# Substitutions in a nanobody against FliS

The target was the flagellar protein FliS from Desulfofervidus auxilii.

Target sequence: MLKVYRNVQIETADRLQIVILLYEGAIEFIKKAQDCIKNKDIPAKNLYVSKAQDIILTLNDTLNMKAGGEIAQNLRRLYLFMNRYLLECSFQNNEKKLERLIKMLKRLKEAWVAIRKPKLSPSA

Starting nanobody, numbered sequentially: EVQLVESGGGLVQTGDSLRLSCAASGSIPFPLGMAWFRQAPGKQRELVARVFFNGTTNYADFAKVRFTISRDTAKQTVYLQMSSLRPEDTAVYYCAVITVEEDYWGQGTQVTVSS

Modelled complex:
Amino acid sequence: MLKVYRNVQIETADRLQIVILLYEGAIEFIKKAQDCIKNKDIPAKNLYVSKAQDIILTLNDTLNMKAGGEIAQNLRRLYLFMNRYLLECSFQNNEKKLERLIKMLKRLKEAWVAIRKPKLSPSA
Amino acid sequence: EVQLVESGGGLVQTGDSLRLSCAASGSIPFPLGMAWFRQAPGKQRELVARVFFNGTTNYADFAKVRFTISRDTAKQTVYLQMSSLRPEDTAVYYCAVITVEEDYWGQGTQVTVSS
Repeated sequence: MLKVYRNVQIETADRLQIVILLYEGAIEFIKKAQDCIKNKDIPAKNLYVSKAQDIILTLNDTLNMKAGGEIAQNLRRLYLFMNRYLLECSFQNNEKKLERLIKMLKRLKEAWVAIRKPKLSPSA
Repeated sequence: EVQLVESGGGLVQTGDSLRLSCAASGSIPFPLGMAWFRQAPGKQRELVARVFFNGTTNYADFAKVRFTISRDTAKQTVYLQMSSLRPEDTAVYYCAVITVEEDYWGQGTQVTVSS
């Protein structure tokens, strides 16, 4: 009984809110990495890139491949691309290219926000 | 290259129905959904309805009762069924494909509703 209720709650309200918060965190860390590149603070840049990568890996690990079908497969491919792209931008110390990644994450976040049903919104 | 072709617009009378269609072609990287927007003379472009990749739909308040968005995933086609049309629905209707990086837009189709 409790396991069934918990699984439904996790797949509907709490999971969507967690995903949105993860996108916000990744965007924040990438923006901090951009600032570090501009200030030529390479150790701090590497730290923030690592934190953003951990978030994208967490997003990838939380995909429900059993229930998600083609959408989950597409998101997994996208998260793998984002990690590779983030590493490439970090090696190049190219803060302008990081803006592409921020834009992609913002657009994904907005899609998840739009999909979340208002009357079942997760409690803060 | 992504190409969008709208059809189904025209001149109709108050109370009539119309069905708009929009076919997308080309390779669409990481699509998030498809949408209909409209722009009346002298006004800003506004969302009418959208359908996300998971089938979830989202409607503007003016469209919730009278309009229905649907899609045929096999054909990469989105439809807008408009019912009980009114003169204030007169606008150019634009189809869009929403992706993770940018939106792709059609040229628009004119809908004119006479009194």

All structures and binding effects here are model predictions, and experiments might show otherwise.

## Phenylalanine 30 to leucine, valine 100 to methionine

The binder's Phe30, in CDR1, rested on target Leu78. Its Val100, in CDR3, touched target Leu78, Met104 and Leu108 and made a backbone hydrogen bond to Arg107. The variant was predicted to be a far poorer binder than its parent, the starting design. No reliable pose emerged, suggesting that shape mattered here as well as hydrophobicity.

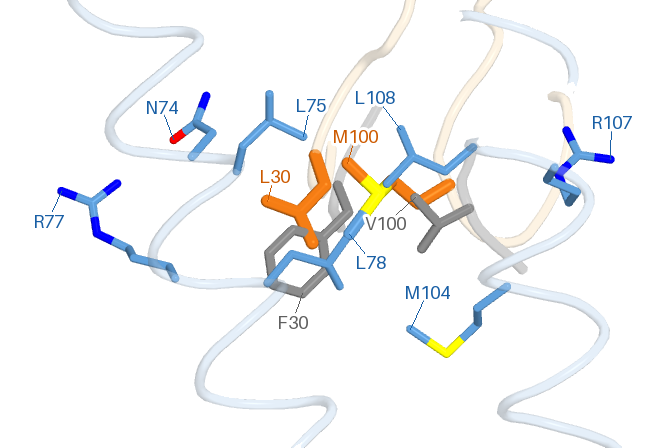
Leu30 and Met100 near target Leu78, Met104 and Leu108, with old side chains gray, new ones orange and target residues blue. Only one of the repeated predictions is pictured each time, with dashes for its possible hydrogen bonds; the text follows the consensus of the predictions, so the two can differ.

## Asparagine 54 to phenylalanine, glutamate 101 to tyrosine

Binder Asn54, in CDR2, touched target Ile115. Binder Glu101 lay against target Arg100 and Met104, with a salt bridge to Arg100 and a backbone hydrogen bond to Lys103. With these substitutions, the nanobody was expected to bind much less tightly. It could not be placed confidently, perhaps because tyrosine cannot form the salt bridge, though Phe54 may share the blame.

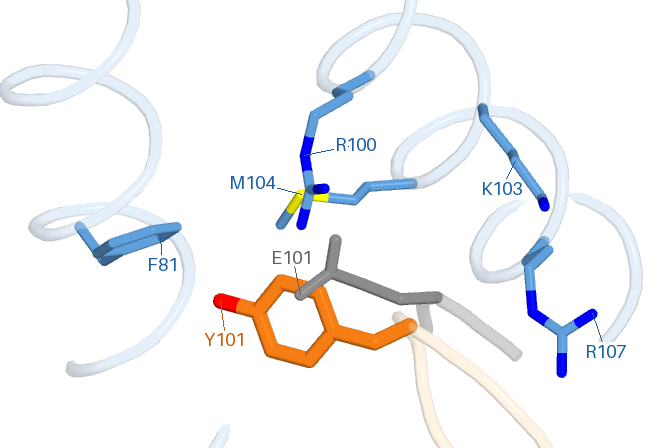
Glutamate 101 to tyrosine, beside target Arg100, Lys103 and Met104.

## Phenylalanine 53 to glycine

Binder Phe53 lay against target Ile71 and Ile115. Incorporating glycine sharply reduced predicted affinity and left the pose uncertain. Removing the ring probably uncovered both isoleucines and loosened CDR2.

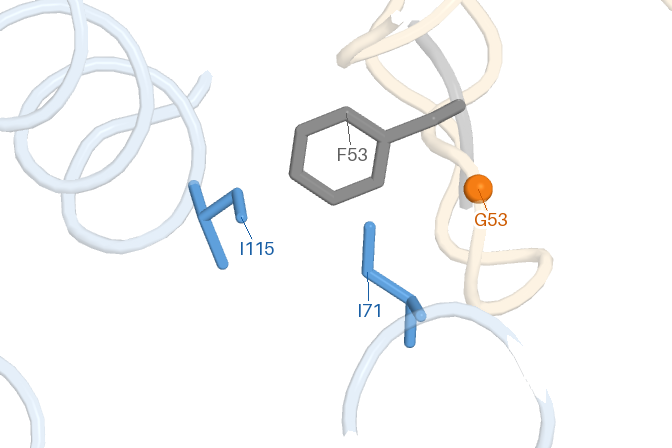
Phenylalanine 53 to glycine, with target Ile71 and Ile115.

## Phenylalanine 30 to serine, valine 100 to alanine

The parent's Phe30 and Val100 both met target Leu78. This variant was likely a much poorer binder. It had no dependable pose, and the two smaller side chains plausibly left too much hydrophobic surface unfilled.

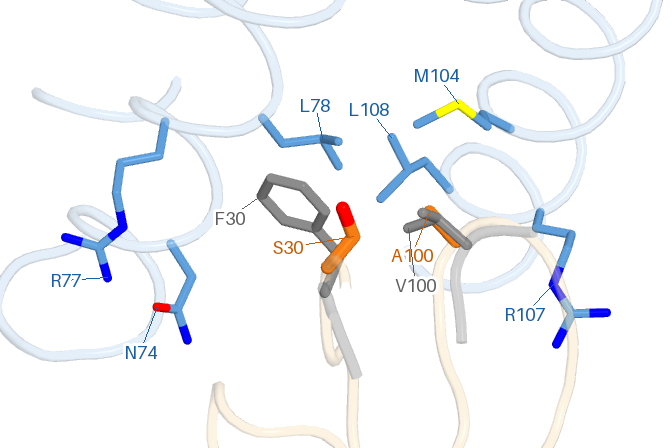
Ser30 and Ala100 near target Leu78, Met104 and Leu108.

## Glutamate 101 to tyrosine, glutamate 102 to tryptophan

Binder Glu101 paired with target Arg100, while Glu102 only grazed target Arg107. With both replaced, binding was expected to be far weaker, and no convincing complex formed. Trading two acids for bulky rings probably suited this positively charged patch poorly.

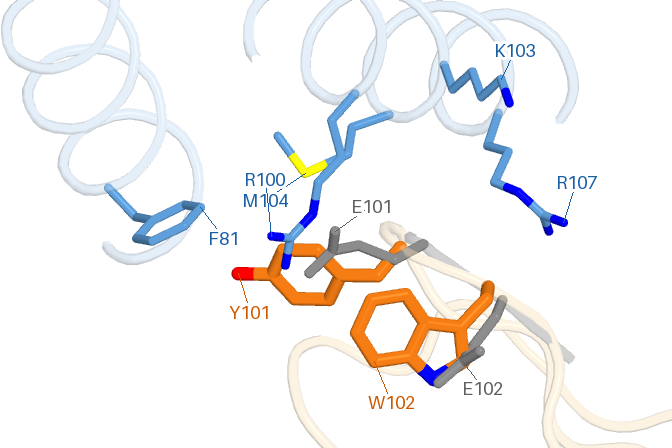
Tyr101 and Trp102 near target Arg100, Lys103 and Arg107.

## Aspartate 103 to glutamine

Binder Asp103 formed a salt bridge with target Arg107. Introducing glutamine greatly lowered predicted affinity, and the model found no trustworthy pose. Glutamine can hydrogen-bond but is neutral, so the charge pairing probably mattered.

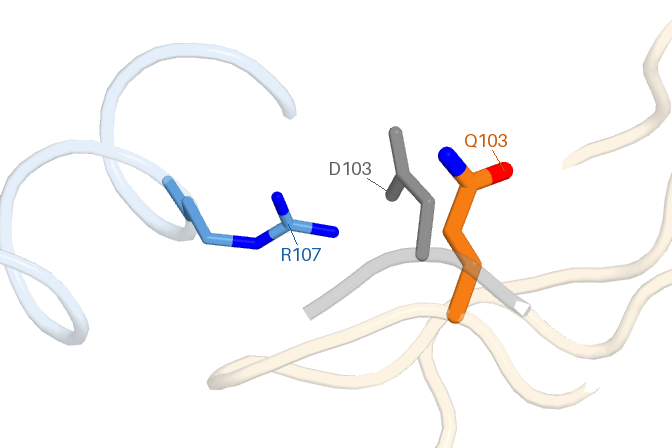
Aspartate 103 to glutamine, beside target Arg107.

## Leucine 32 to histidine

Binder Leu32 sat against target Arg107 and Ala111. The histidine variant was predicted to be a far poorer binder, with no settled placement. A polar ring may fit badly against alanine and the nonpolar stem of arginine.

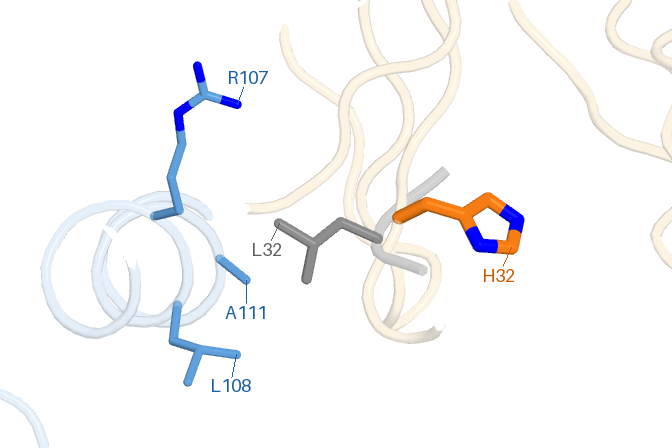
Leucine 32 to histidine, with target Arg107, Leu108 and Ala111.

## Phenylalanine 30 to methionine, phenylalanine 52 to tyrosine

Binder Phe30 touched target Leu78, and Phe52 covered target Ala111, Ala114 and Ile115. With these substitutions, the nanobody was expected to bind less tightly. Met30 kept Leu78 and added target Asn74, while Tyr52 kept the alanines but lost Ile115. That loss, or the missing ring at position 30, could explain the decline.

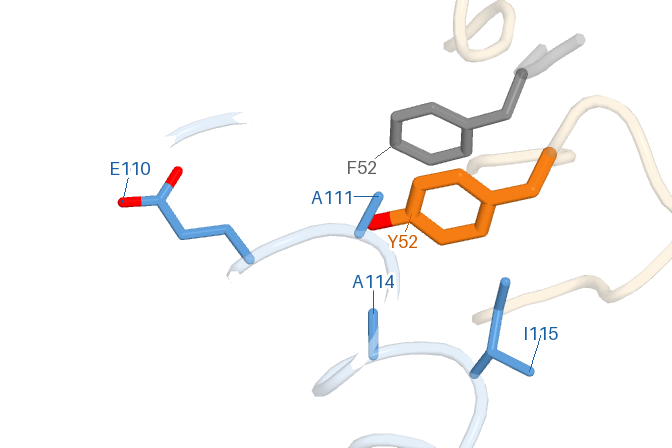
Phenylalanine 52 to tyrosine, near target Ala111, Ala114 and Ile115.

## Leucine 32 to valine

The parent's Leu32 contacted target Arg107 and Ala111. Incorporating valine cut predicted affinity steeply and left the binding mode unresolved. Valine is nonpolar but shorter, so this position seemed to need leucine's reach too.

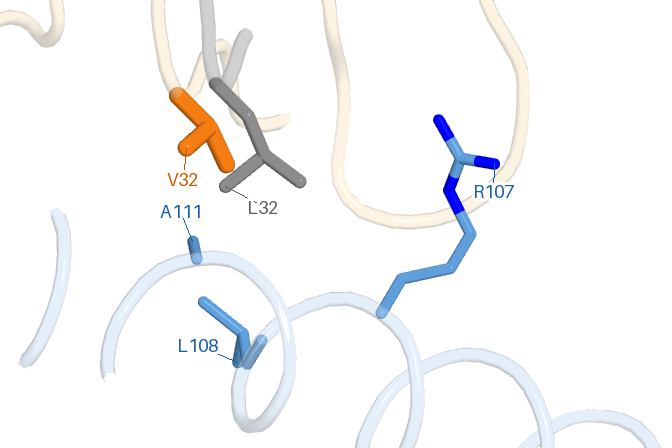
Leucine 32 to valine, with target Arg107, Leu108 and Ala111.

## Phenylalanine 53 to glutamate, aspartate 103 to glutamate

Binder Phe53 met target Ile71 and Ile115, and Asp103 paired with target Arg107. The variant was likely a far poorer binder and lacked a credible pose. A charge against the isoleucines was a plausible cause, although the longer acid at 103 may also have hurt.

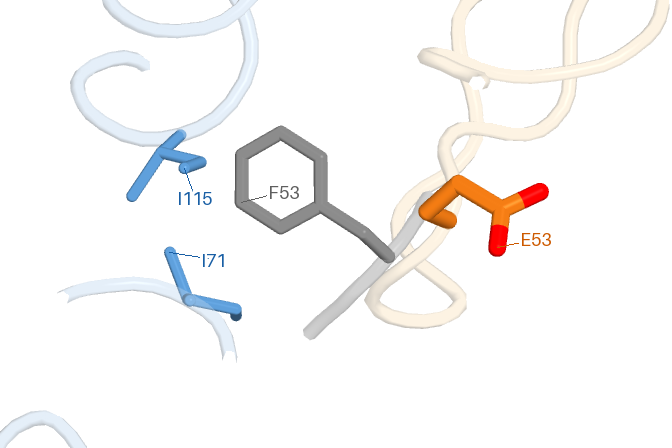
Phenylalanine 53 to glutamate, beside target Ile71 and Ile115.

## Phenylalanine 30 to asparagine, threonine 99 to aspartate

Binder Phe30 leaned on target Leu78, and the backbone of Thr99 hydrogen-bonded to target Arg107. With this pair, much weaker binding was expected, and the pose was unreliable. Polar asparagine probably covered Leu78 poorly, whereas a backbone bond can survive a change of side chain.

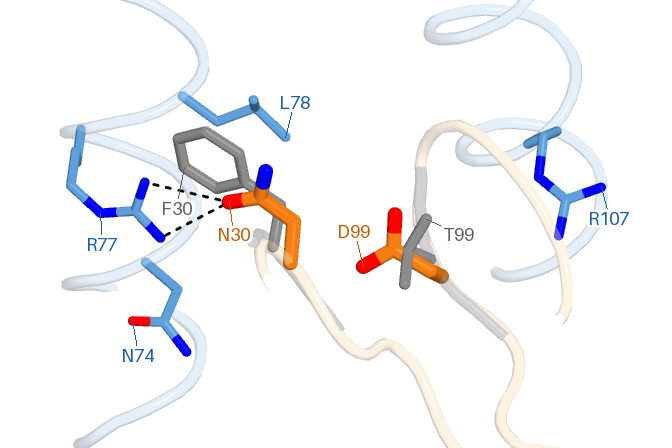
Asn30 and Asp99 near target Leu78 and Arg107.

## Phenylalanine 52 to methionine, valine 100 to glutamine

Binder Phe52 covered target Ala111, Ala114 and Ile115, while Val100 nestled among target Leu78, Met104 and Leu108. Incorporating both substitutions greatly reduced predicted affinity. No clear pose remained, perhaps because a flat ring was lost and a polar amide entered a hydrophobic site.

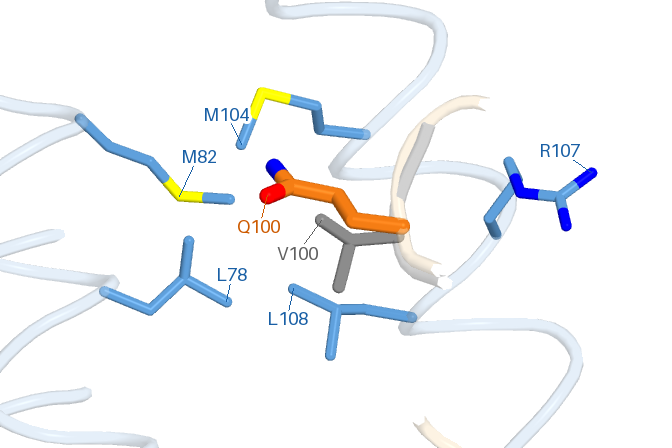
Valine 100 to glutamine, laid onto the parent's pose near target Leu78, Met104 and Leu108.

## Phenylalanine 52 to tryptophan

The parent's Phe52 lay across target Ala111, Ala114 and Ile115. The tryptophan variant was predicted to be a far better binder and became the new parent. Trp52 touched the same residues, so the contacts alone did not explain the gain. Its broader ring may have covered the low surface over the alanines more fully while still reaching Ile115, which tyrosine had lost.

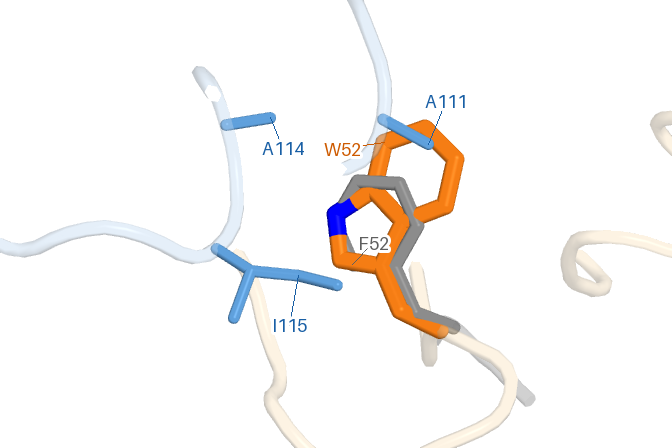
Phenylalanine 52 to tryptophan, against target Ala111, Ala114 and Ile115.

## Leucine 32 to histidine, glutamate 102 to glutamine

In the new parent, binder Leu32 touched target Leu108, and Glu102 merely brushed target Arg107. With these substitutions, the nanobody was expected to bind far less tightly, and its position was uncertain. His32 alone had done similar damage earlier, making it the likelier cause.

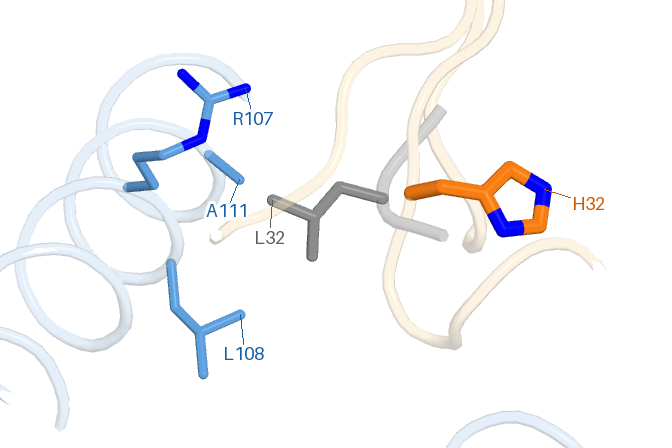
Leucine 32 to histidine, laid onto the parent's pose near target Arg107, Leu108 and Ala111.

## Asparagine 58 to aspartate, valine 100 to isoleucine

Binder Asn58 skimmed target Ala114. In this parent, Val100 touched target Met104 and made its backbone bond to Arg107. Incorporating both substitutions boosted predicted affinity, and both were carried forward. Asp58 remained peripheral, while Ile100 kept valine's contacts and also reached target Leu78 and Leu108. Isoleucine retains the branching that methionine, alanine and glutamine lack and adds a carbon, which may have filled the site better. Its effect was not separated from that of Asp58.

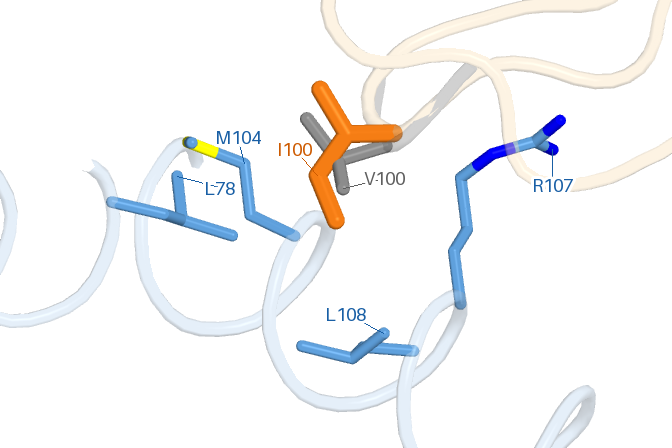
Valine 100 to isoleucine, among target Leu78, Met104, Arg107 and Leu108.

## Proline 29 to phenylalanine, threonine 99 to aspartate

Binder Pro29 had no consistent target contact, and Thr99 bonded through its backbone to target Arg107. The variant was likely a better binder than its parent, and both substitutions were kept. Phe29 reached target Phe81 and Met104, Asp99 preserved the backbone bond, and binder Leu32 regained target Ala111. The added hydrophobic contact plausibly helped, though neither substitution was tested alone. Tolerance of Asp99 here also pointed to Asn30 as the problem in their earlier pairing.

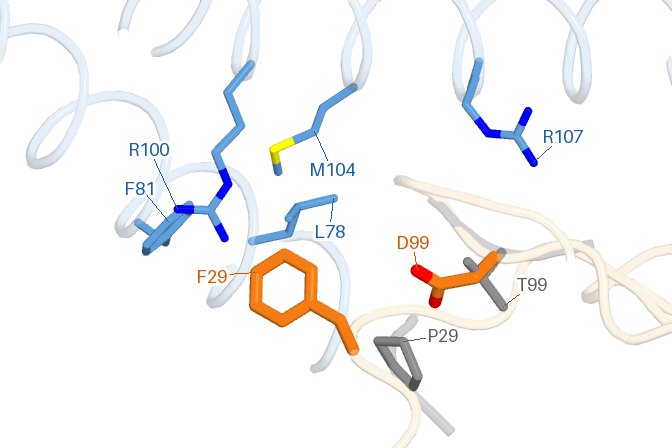
Phe29 and Asp99 near target Phe81, Met104 and Arg107.

## The final design

The best design carried Phe29, Trp52, Asp58, Asp99 and Ile100. It had a confidently modelled interface and was predicted to bind far better than the starting nanobody.

Final sequence: EVQLVESGGGLVQTGDSLRLSCAASGSIFFPLGMAWFRQAPGKQRELVARVWFNGTTDYADFAKVRFTISRDTAKQTVYLQMSSLRPEDTAVYYCAVIDIEEDYWGQGTQVTVSS

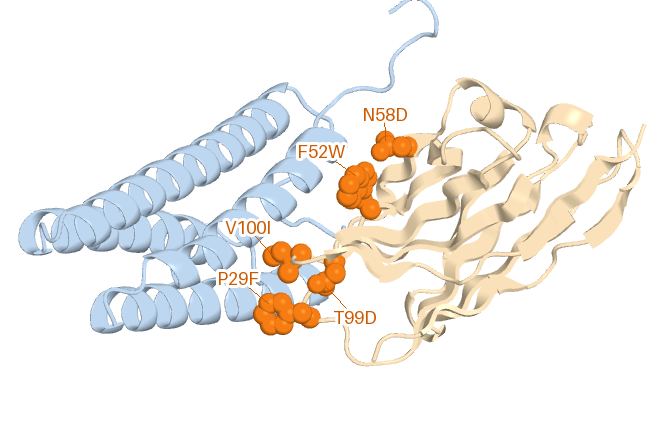
The final complex, with the target pale blue, the binder pale orange and side chains that differ from the start as orange spheres.

## What the predictions favored against FliS

The predictions favored close-fitting nonpolar side chains over the target's helices. In CDR2, that meant tryptophan at binder position 52, over target Ala111, Ala114 and Ile115, and phenylalanine at 53, against target Ile71, Trp112 and Ile115. Around target Leu78, Phe81, Met104 and Leu108, the preferred design used phenylalanines at 29 and 30, leucine at 32 and isoleucine at 100.

The target's arginines appeared to want acids, with binder Glu101 pairing with Arg100 and Asp103 with Arg107. The binder's backbone at 99 and 100 also held Arg107.

The predictions argued against shrinking the hydrophobic side chains, making them polar or removing either salt bridge. Even conservative swaps, such as valine at 32, could be costly. Evidence was firmest at binder positions 32, 52, 53 and 103, where substitutions were tested alone.